Side-chain swaps in an antibody Fv modelled against the head-tail joining protein

Target, the head-tail joining protein: MTTQKPNNTNDRLTQRELIDKAFTYLNAFKRHRALAHIKRNERDYEKANYHEMRAYQTFDSLELSLRAIQRGQRDLDGGDE

Starting Fv, numbered sequentially along each chain: VH: QVQLQESGPGLVAPSQSLSITCTVSGFSITGKVLNWVRQPPGKGLEWLGMIAGDRVKSYNSALKSRLSISKDNSKSQVFLKMNSLHTDDTARYYCARLQLFSNHYWGQGTTLTVSS VL: DIVLTQSPASLSASVGETVTITCRASGNVDNELAWYQQKQGKSPQLLVYYASSLADGVPSRFSGSGSGTQYSLKINSLQPDDFGSYYCQHTGSMPYTFGGGTKLEIK

Folding the sequences together gives this model.
Amino acid sequence: MTTQKPNNTNDRLTQRELIDKAFTYLNAFKRHRALAHIKRNERDYEKANYHEMRAYQTFDSLELSLRAIQRGQRDLDGGDE
Amino acid sequence: QVQLQESGPGLVAPSQSLSITCTVSGFSITGKVLNWVRQPPGKGLEWLGMIAGDRVKSYNSALKSRLSISKDNSKSQVFLKMNSLHTDDTARYYCARLQLFSNHYWGQGTTLTVSS
Amino acid sequence: DIVLTQSPASLSASVGETVTITCRASGNVDNELAWYQQKQGKSPQLLVYYASSLADGVPSRFSGSGSGTQYSLKINSLQPDDFGSYYCQHTGSMPYTFGGGTKLEIK
């Protein structure tokens, strides 16, 4: 059984860099949701499904970025030695 | 910690059906994209398909007519079903969470042998 | 479907050498190309995403390059831990596909 820990970009990135990544993902999420809707209205279901999948994936990346920011704030509050 | 664990029948006769379960812990599979990938012994990786939501699925073009991917969010499980098995379907089957921009999570895989 | 053609299929090299593996796509994948390393008996591990971005924890002696239909993975100063199989994979359209793989063996 393979146990994998989540990618924790906070080990190498500043709070500012993590926040910038989060906004990049949020903007990509919004764009893909809009494109999925447009392509579905055009009945281009292949492209609609592609963009909907991308929306799911970019939201997932956004969530991971926010969790890394949250862990970094918790570490600062808890006092690293 | 994230863990993906595949379980399946191990040995199946040709023409029968395969059902493999991926059990996930460490994150909620609701709203996540999960992929299935296989690797025949000594050969390369082959993407089989993915599921993102109830209706968002995509499949390997050559295998599409034989594949079905589904999930049960409450059990944290993703399912791969494959019909009309051939000996060429002998492979290690992986479930994976493939991120676009960073970390990927792979199970250790489960071996399927299709033999008469 | 986009076919990814990797070359070479296998490669022998010594520790300290520099190697380059190529991946040619049958259509434009718009830099949505990843590289994986797979060691014997292990699951694949991401090295490079979006053609040239290193995954977290990957040493800087790995680098990816390319655009459109032509992509490369370069490994400088090979270490013993680098021997194994390498795969490219695209996400530029559905379905996703993998390259055929490159086995990197110690000379």

Nothing was measured in the laboratory: all structures were predicted, and each effect was judged from the computed interface.

The first mutant carried heavy-chain S102A in CDR-H3, where Ser102 had no consistent contact with the target. The swap was computed to be unfavorable, and the starting Fv remained the running best. The mutant could not be placed reliably on the target, so contacts offered no explanation, although the serine hydroxyl may have helped to shape the loop.

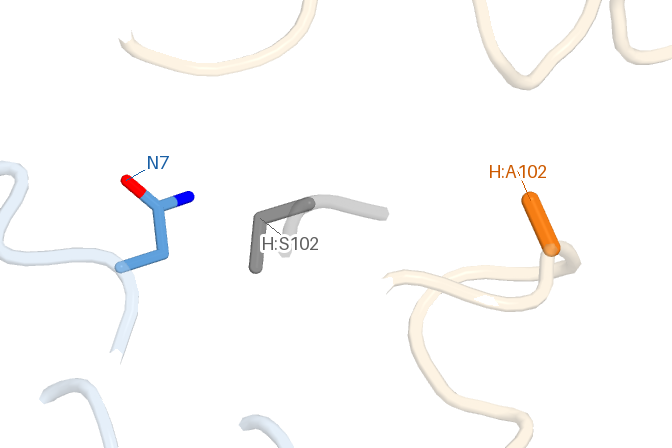
Heavy-chain S102A overlaid on the earlier pose near target Asn7, with the old side chain in gray, the new one in orange and the target in blue. The close-ups each come from a single predicted structure, whose polar contacts are dashed; the text goes by what most predictions agree on, which may be fewer bonds.

Heavy-chain G31M added a long side chain in CDR-H1, where Gly31 only grazed target Tyr56. The computed effect was neutral, and the swap was not kept. Met31 packed against Tyr56 and heavy-chain Phe101 reached target Ser61, but the Fv moved so that heavy-chain Arg55 lay near target Arg40. Repulsion between the arginines may have offset the added packing.

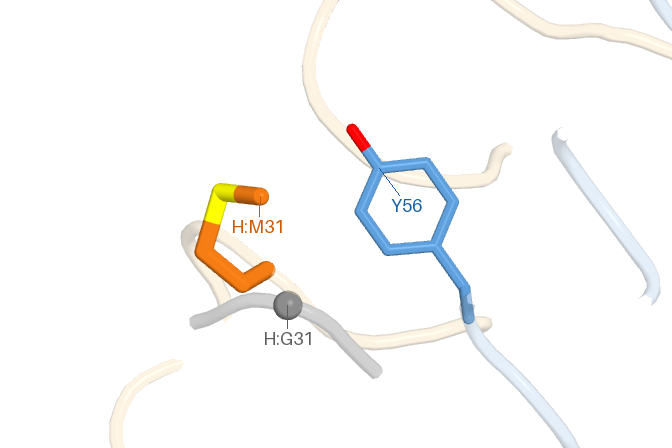
Heavy-chain G31M with target Tyr56.

In CDR-L3, light-chain G92L replaced a glycine lying at the edge of target Tyr50 and Arg54. The prediction was essentially unchanged, and Gly92 stayed. Leu92 made a backbone hydrogen bond to Tyr50, and heavy-chain Val33 and Val56 settled against target Tyr56. Heavy-chain Arg55 again approached target Arg40, possibly cancelling these gains.

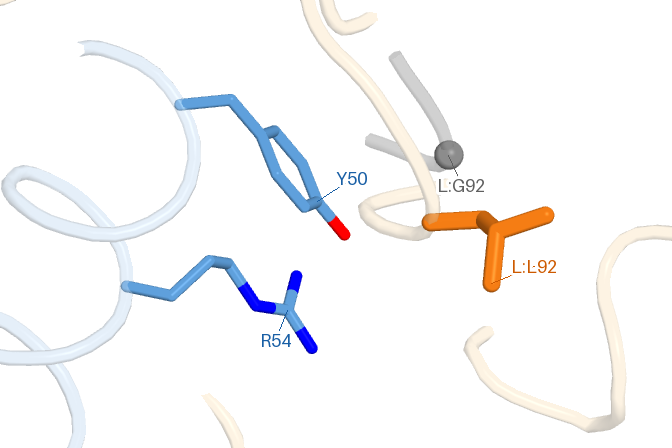
Light-chain G92L with target Tyr50 and Arg54.

Heavy-chain N103H altered a CDR-H3 residue with no lasting target contact. It too was computed to be neutral and was set aside. His103 found no partner either. The repositioned Fv gained hydrogen bonds from heavy-chain Lys57 to target Asn49, through backbone, and from light-chain Tyr49 to target Lys21, without net benefit.

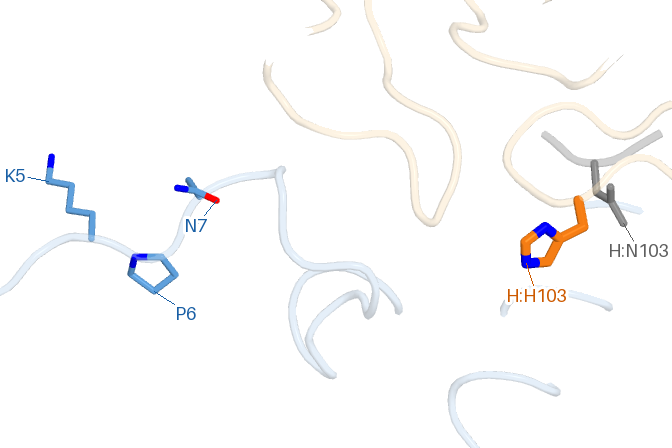
Heavy-chain N103H with target Lys5, Pro6 and Asn7.

Heavy-chain S58M + light-chain T91S changed a CDR-H2 serine that did not engage the target and a CDR-L3 threonine with a backbone hydrogen bond to target Arg54. The pair was computed to be favorable and became the running best. Ser91 kept that bond and Met58 brushed target Met53, while heavy-chain Leu100 left Arg54. A hydrophobic side chain near Met53 or a smaller one near Arg54 may have improved the fit, but neither swap was tested alone.

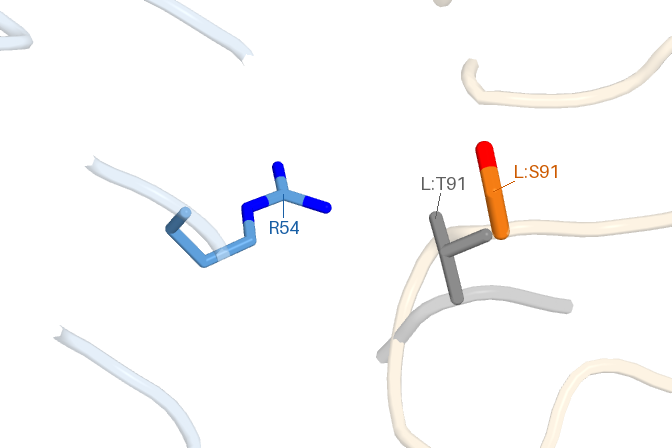
Light-chain T91S with target Arg54.

Light-chain E32R reversed the charge of a CDR-L1 glutamate that formed a salt bridge with target Arg54. This swap was computed to be favorable and was carried forward. Arg32 now sat near the like-charged Arg54, which could not explain the gain. However, the Fv moved: heavy-chain Val56 traded target Asn49 for Met53 and Tyr56, and heavy-chain Lys57 gained a backbone hydrogen bond to Asn49. Better seating of CDR-H2 may have outweighed the local repulsion.

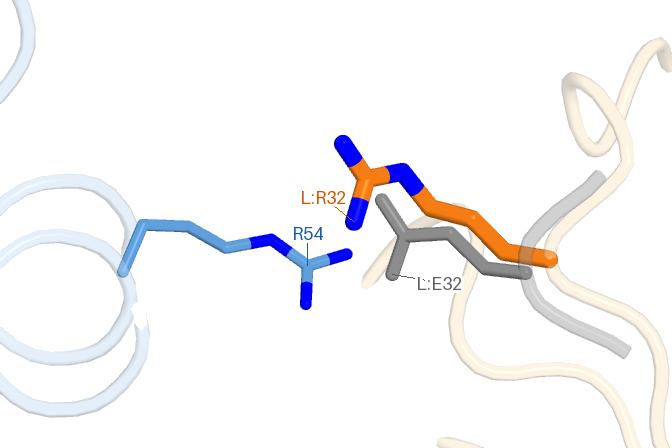
Light-chain E32R with target Arg54.

Heavy-chain G53D placed a carboxylate in CDR-H2, where Gly53 had made no persistent contact. The computed effect was favorable, and Asp53 joined the running best. It both packed against target Tyr56 and formed a hydrogen bond with it. With no contact changes seen elsewhere, the likely reason was that a short hydrogen-bond acceptor suited the neighboring tyrosine.

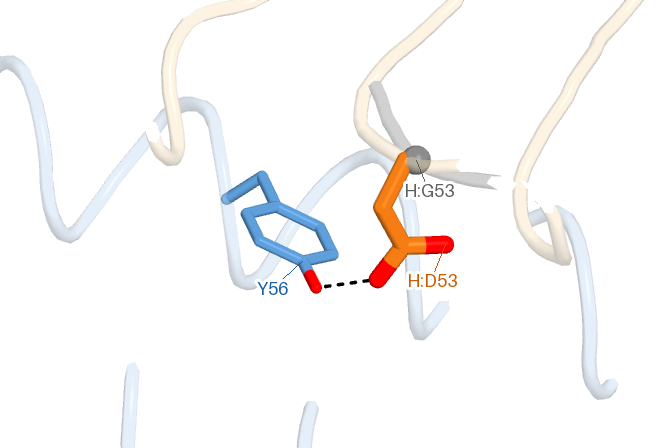
Heavy-chain G53D with target Tyr56.

The next mutant combined heavy-chain D53G + M58A with light-chain P95L. Asp53 had held target Tyr56, Met58 by then rested on target Asn49, and Pro95 in CDR-L3 had no regular target partner. The combination was computed to be strongly unfavorable and was discarded. No dependable complex was predicted. Undoing the useful aspartate probably contributed, and shortening Met58 or removing a loop-stiffening proline may have added to the cost.

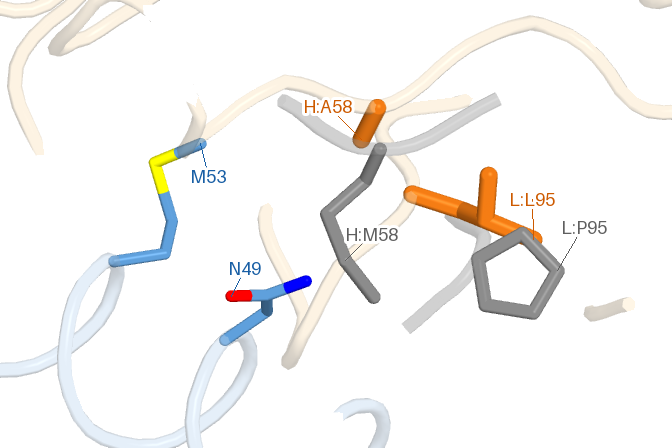
Heavy-chain M58A + light-chain P95L with target Asn49 and Met53.

Light-chain S93G + M94E changed adjacent CDR-L3 residues, of which Ser93 skimmed target Arg54 and Met94 lay against target Tyr50, Met53 and Arg54. The pair was unfavorable in the computation and was dropped. Gly93 remained marginal and Glu94 retained only Tyr50, although heavy-chain Met58 gained packing on Met53. A carboxylate was probably a poor replacement for methionine on this largely hydrophobic patch, and the glycine may also have loosened the loop.

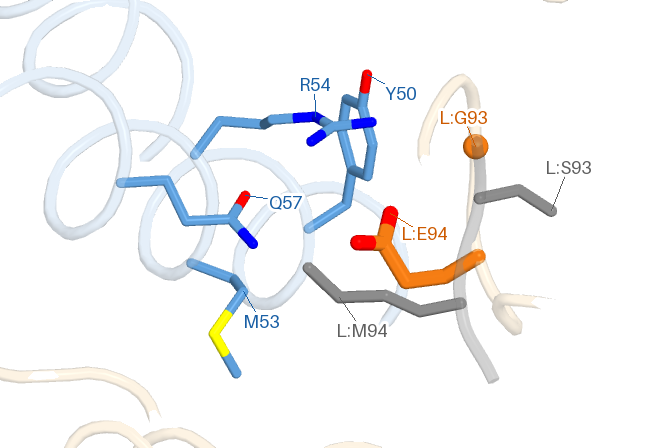
Light-chain S93G + M94E with target Tyr50, Met53, Arg54 and Gln57.

Heavy-chain I51P + K57I + L100M spanned two loops. In CDR-H2, Ile51 lightly touched target Met53 and Lys57 had its backbone hydrogen bond to target Asn49; in CDR-H3, Leu100 packed against target Gln57. A strongly unfavorable effect was computed, and the running best stood. Met100 still met Gln57, but Pro51 and Ile57 only grazed Met53, and the Asn49 bond was gone. Proline restricts the backbone and lacks an amide hydrogen, so distortion of CDR-H2 was one plausible cause.

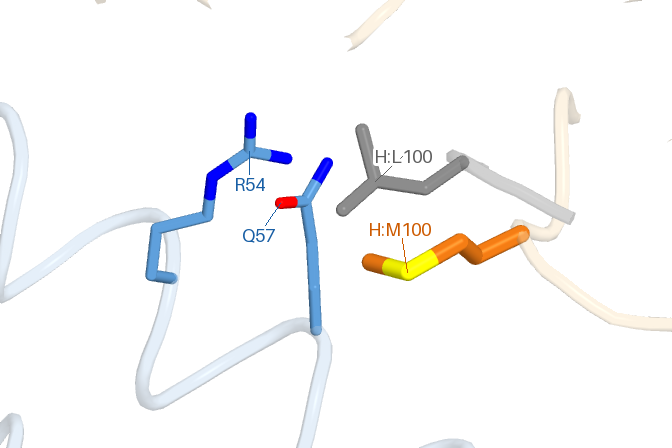
Heavy-chain L100M with target Arg54 and Gln57.

Heavy-chain V56W + F101L were tried together with light-chain T91S's position changed again, as S91I. Val56 had nestled among target Glu52, Met53 and Tyr56, Phe101 had lain on target Tyr25, and Ser91 had made the backbone hydrogen bond to target Arg54. This mutant was computed to be strongly unfavorable and was not retained. Its placement on the target was uncertain. Crowding by tryptophan or isoleucine and loss of the phenylalanine ring were all possible causes that could not be separated.

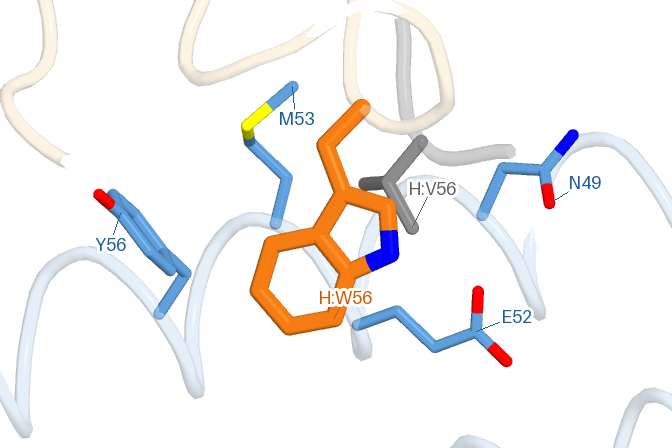
Heavy-chain V56W with target Asn49, Glu52, Met53 and Tyr56.

Heavy-chain K57R + L100Y replaced the lysine bonded to target Asn49 and the leucine packed against target Gln57. The computed result was strongly unfavorable, and neither swap was kept. Arg57 preserved the backbone hydrogen bond, whereas Tyr100 had no stable contact. Heavy-chain Val33 also lost Gln57, and light-chain Met94 lost target Arg54, despite new heavy-chain packing on target Met53, Asp60 and Leu64. The pattern suggested, without proving, that the larger and more polar tyrosine fitted poorly.

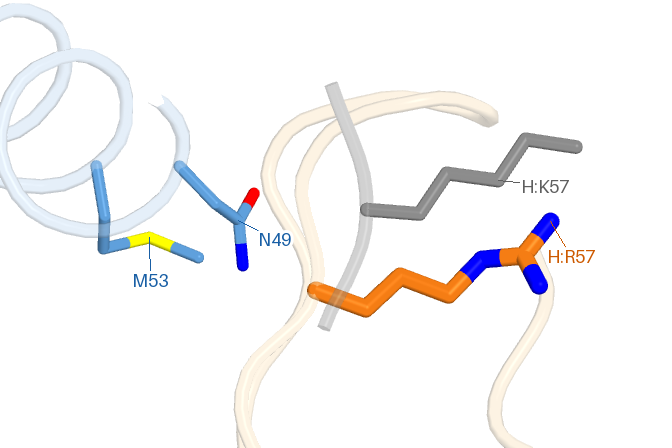
Heavy-chain K57R with target Asn49 and Met53.

Another mutant joined heavy-chain A52V + R55K in CDR-H2 to light-chain Y96G in CDR-L3. Ala52 had packed against target Met53 and Tyr56, Arg55 had just reached target Asn49, and Tyr96 had hydrogen-bonded to target Gln57. The set was computed to be strongly unfavorable and was abandoned. No trustworthy pose emerged. Glycine could not stand in for the tyrosine side chain, and valine may have been too bulky for the space that alanine filled.

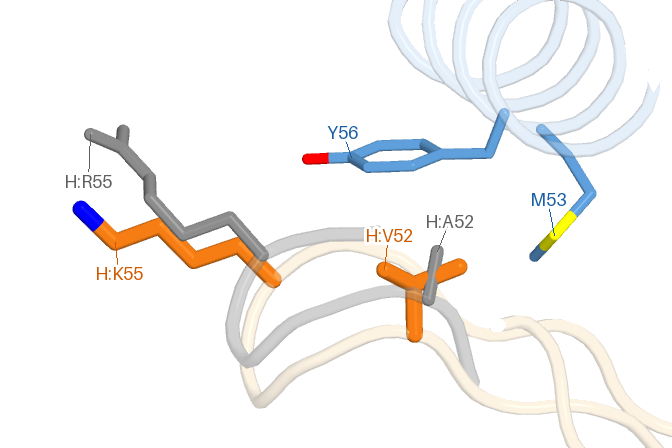
Heavy-chain A52V + R55K with target Met53 and Tyr56.

Light-chain R32E restored the original glutamate in place of the arginine lying near target Arg54. The reversal was computed to be unfavorable, so the running best kept Arg32. The salt bridge returned, but the Fv moved and light-chain Met94 lost its packing on target Met53 and Arg54. As with the forward swap, overall seating appeared to matter more than this charge pair.

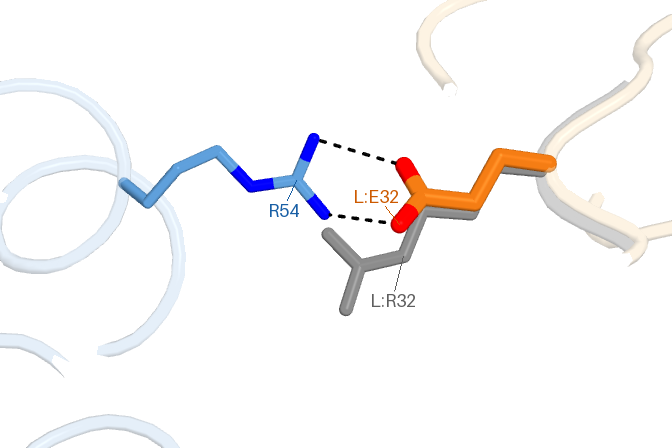
Light-chain R32E with target Arg54, the earlier Fv overlaid on the new pose.

Light-chain R32E was then combined with heavy-chain L98G + N103L. Arg32 lay near target Arg54, while neither CDR-H3 residue had a sustained target contact in the running best. Together the swaps were computed to be favorable, and all three were adopted. Glu32 regained its salt bridge, Gly98 brushed target Asp60, and Leu103 stayed off the target. Elsewhere in the heavy chain, Gln99 reached target Leu64, Leu100 moved from target Gln57 to Ser61, and Met58 packed on target Met53, while Phe101 left target Tyr25 and Val33 left Gln57. Because R32E alone had been unfavorable, the gain probably depended on one or both CDR-H3 swaps, perhaps through glycine letting the loop resettle along the helix.

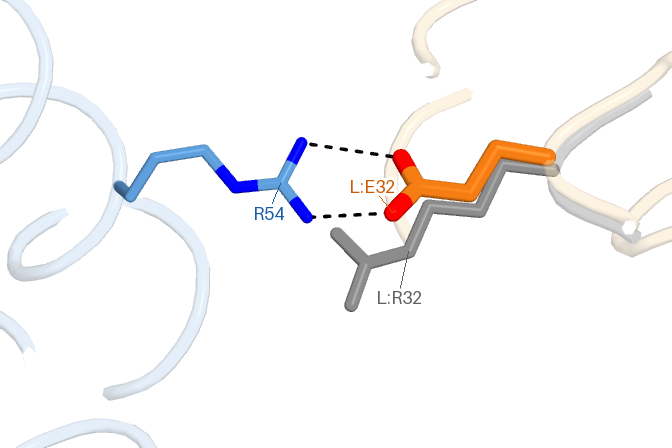
Light-chain R32E in the triple mutant with target Arg54, the earlier Fv overlaid on the new pose.

Heavy-chain V56L + light-chain L54Y enlarged the valine set among target Glu52, Met53 and Tyr56, and a CDR-L2 leucine with no regular contact. The prediction was unfavorable, and the running best was unchanged. Leu56 kept the valine's partners and added target Asn49, Tyr54 skimmed target Thr9, Asn10 and Asp11, and heavy-chain Met50 reached target Gln57. However, heavy-chain Lys32 lost its salt bridge to target Glu63, and heavy-chain Asp53 lost its packing on Tyr56. Extra bulk may have displaced these more useful contacts.

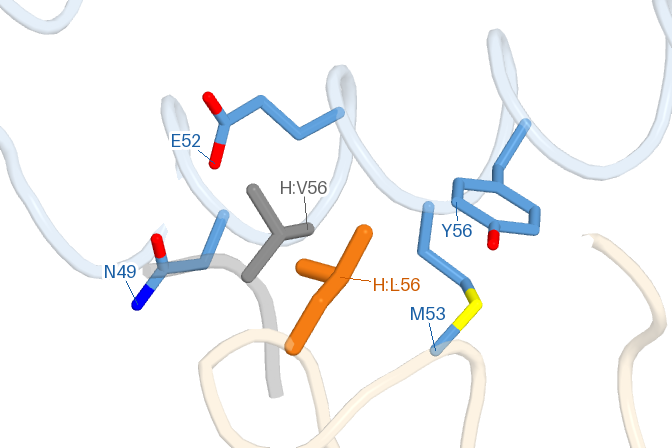
Heavy-chain V56L with target Asn49, Glu52, Met53 and Tyr56.

Heavy-chain L100F + F101L were paired with light-chain S91R. Leu100 had rested on target Ser61 and Leu64, Phe101 had covered target Arg54, Gln57 and Thr58, and Ser91 had its backbone hydrogen bond to Arg54. Computed to be unfavorable, the mutant was not carried forward. Phe100 packed against target Lys21, Tyr25 and Leu64 and made a backbone hydrogen bond to Ser61, and Arg91 kept the bond to Arg54, but Leu101 held only Gln57. Reduced packing at position 101, or added positive charge near Arg54, may have outweighed the new contacts.

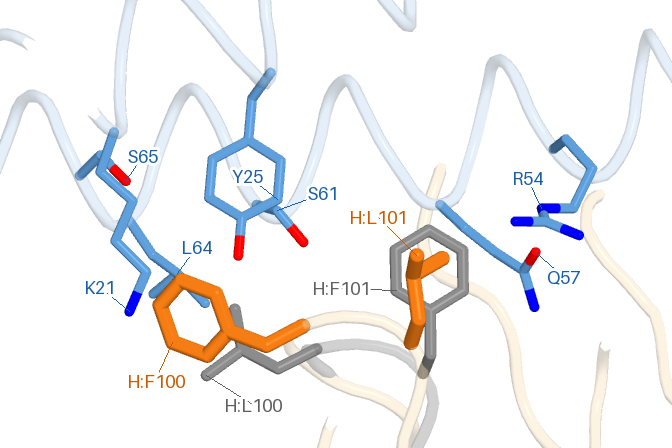
Heavy-chain L100F + F101L with target Lys21, Tyr25, Arg54, Gln57, Ser61, Leu64 and Ser65.

Heavy-chain V56H changed only the CDR-H2 valine that packed against target Glu52, Met53 and Tyr56. It was computed to be strongly unfavorable, and Val56 was retained. His56 gained a hydrogen bond to Glu52 but no longer packed on Met53. As in the leucine mutant, heavy-chain Lys32 lost its salt bridge to target Glu63 and heavy-chain Asp53 its packing on Tyr56, suggesting that a larger side chain here disturbed the wider interface.

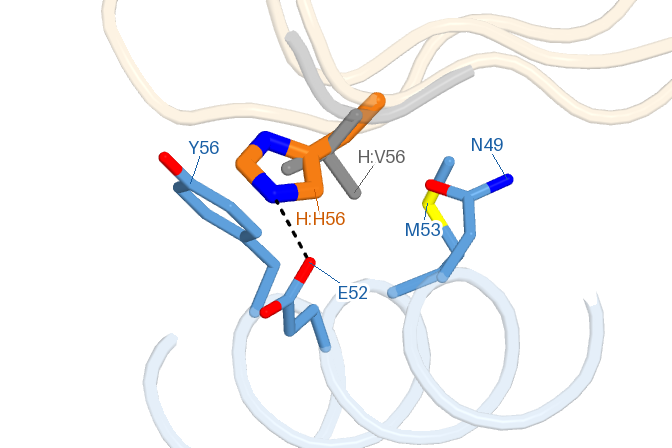
Heavy-chain V56H with target Asn49, Glu52, Met53 and Tyr56.

The best design overall carried heavy-chain G53D + S58M + L98G + N103L and light-chain T91S, with light-chain Glu32 back as it began. It was computed to be far more favorable than the starting Fv, and its interface was predicted with confidence.

Final Fv: VH: QVQLQESGPGLVAPSQSLSITCTVSGFSITGKVLNWVRQPPGKGLEWLGMIADDRVKMYNSALKSRLSISKDNSKSQVFLKMNSLHTDDTARYYCARGQLFSLHYWGQGTTLTVSS VL: DIVLTQSPASLSASVGETVTITCRASGNVDNELAWYQQKQGKSPQLLVYYASSLADGVPSRFSGSGSGTQYSLKINSLQPDDFGSYYCQHSGSMPYTFGGGTKLEIK

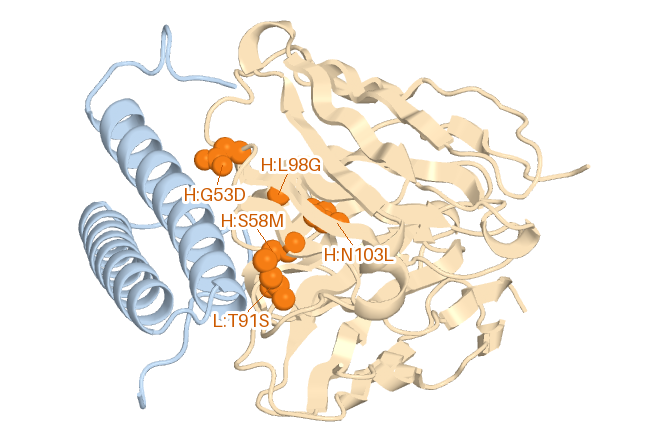
The final complex, with the target in pale blue, the Fv in pale orange and side chains that differ from the start as orange spheres.

Taken together, the predictions favored an Fv seated along the target's helical face from Asn49 to Leu64. The patch around target Tyr50, Met53 and Tyr56 suited compact hydrophobic residues (heavy-chain Val33, Ala52 and Val56) and flexible methionines (heavy-chain Met50 and Met58, light-chain Met94), with heavy-chain Asp53 as a short hydrogen-bonding partner for Tyr56. In CDR-H3, aromatic Phe101 covered target Arg54, Gln57 and Thr58, while Leu100 and Gln99 extended the packing to target Leu64. Heavy-chain Arg97 and Lys32 supplied positive charges for target Asp60 and Glu63, and light-chain Tyr96 hydrogen-bonded to target Gln57. Heavy-chain Lys57 and light-chain Ser91 made backbone hydrogen bonds to target Asn49 and Arg54. Light-chain Glu32 paired with Arg54, although arginine was preferred there in the single-swap comparisons made before CDR-H3 changed.

The predictions disfavored histidine at heavy-chain position 56 and alanine in place of heavy-chain Ser102. On the weaker evidence of combined swaps, they also argued against extra bulk at heavy-chain positions 52, 56 and 100 or light-chain position 91, proline at heavy-chain position 51, an acid at light-chain position 94, and loss of the rings of heavy-chain Phe101 or light-chain Tyr96. Added contacts did not by themselves improve the predicted interface, particularly when they came at the expense of the close fit around target Met53 and Tyr56.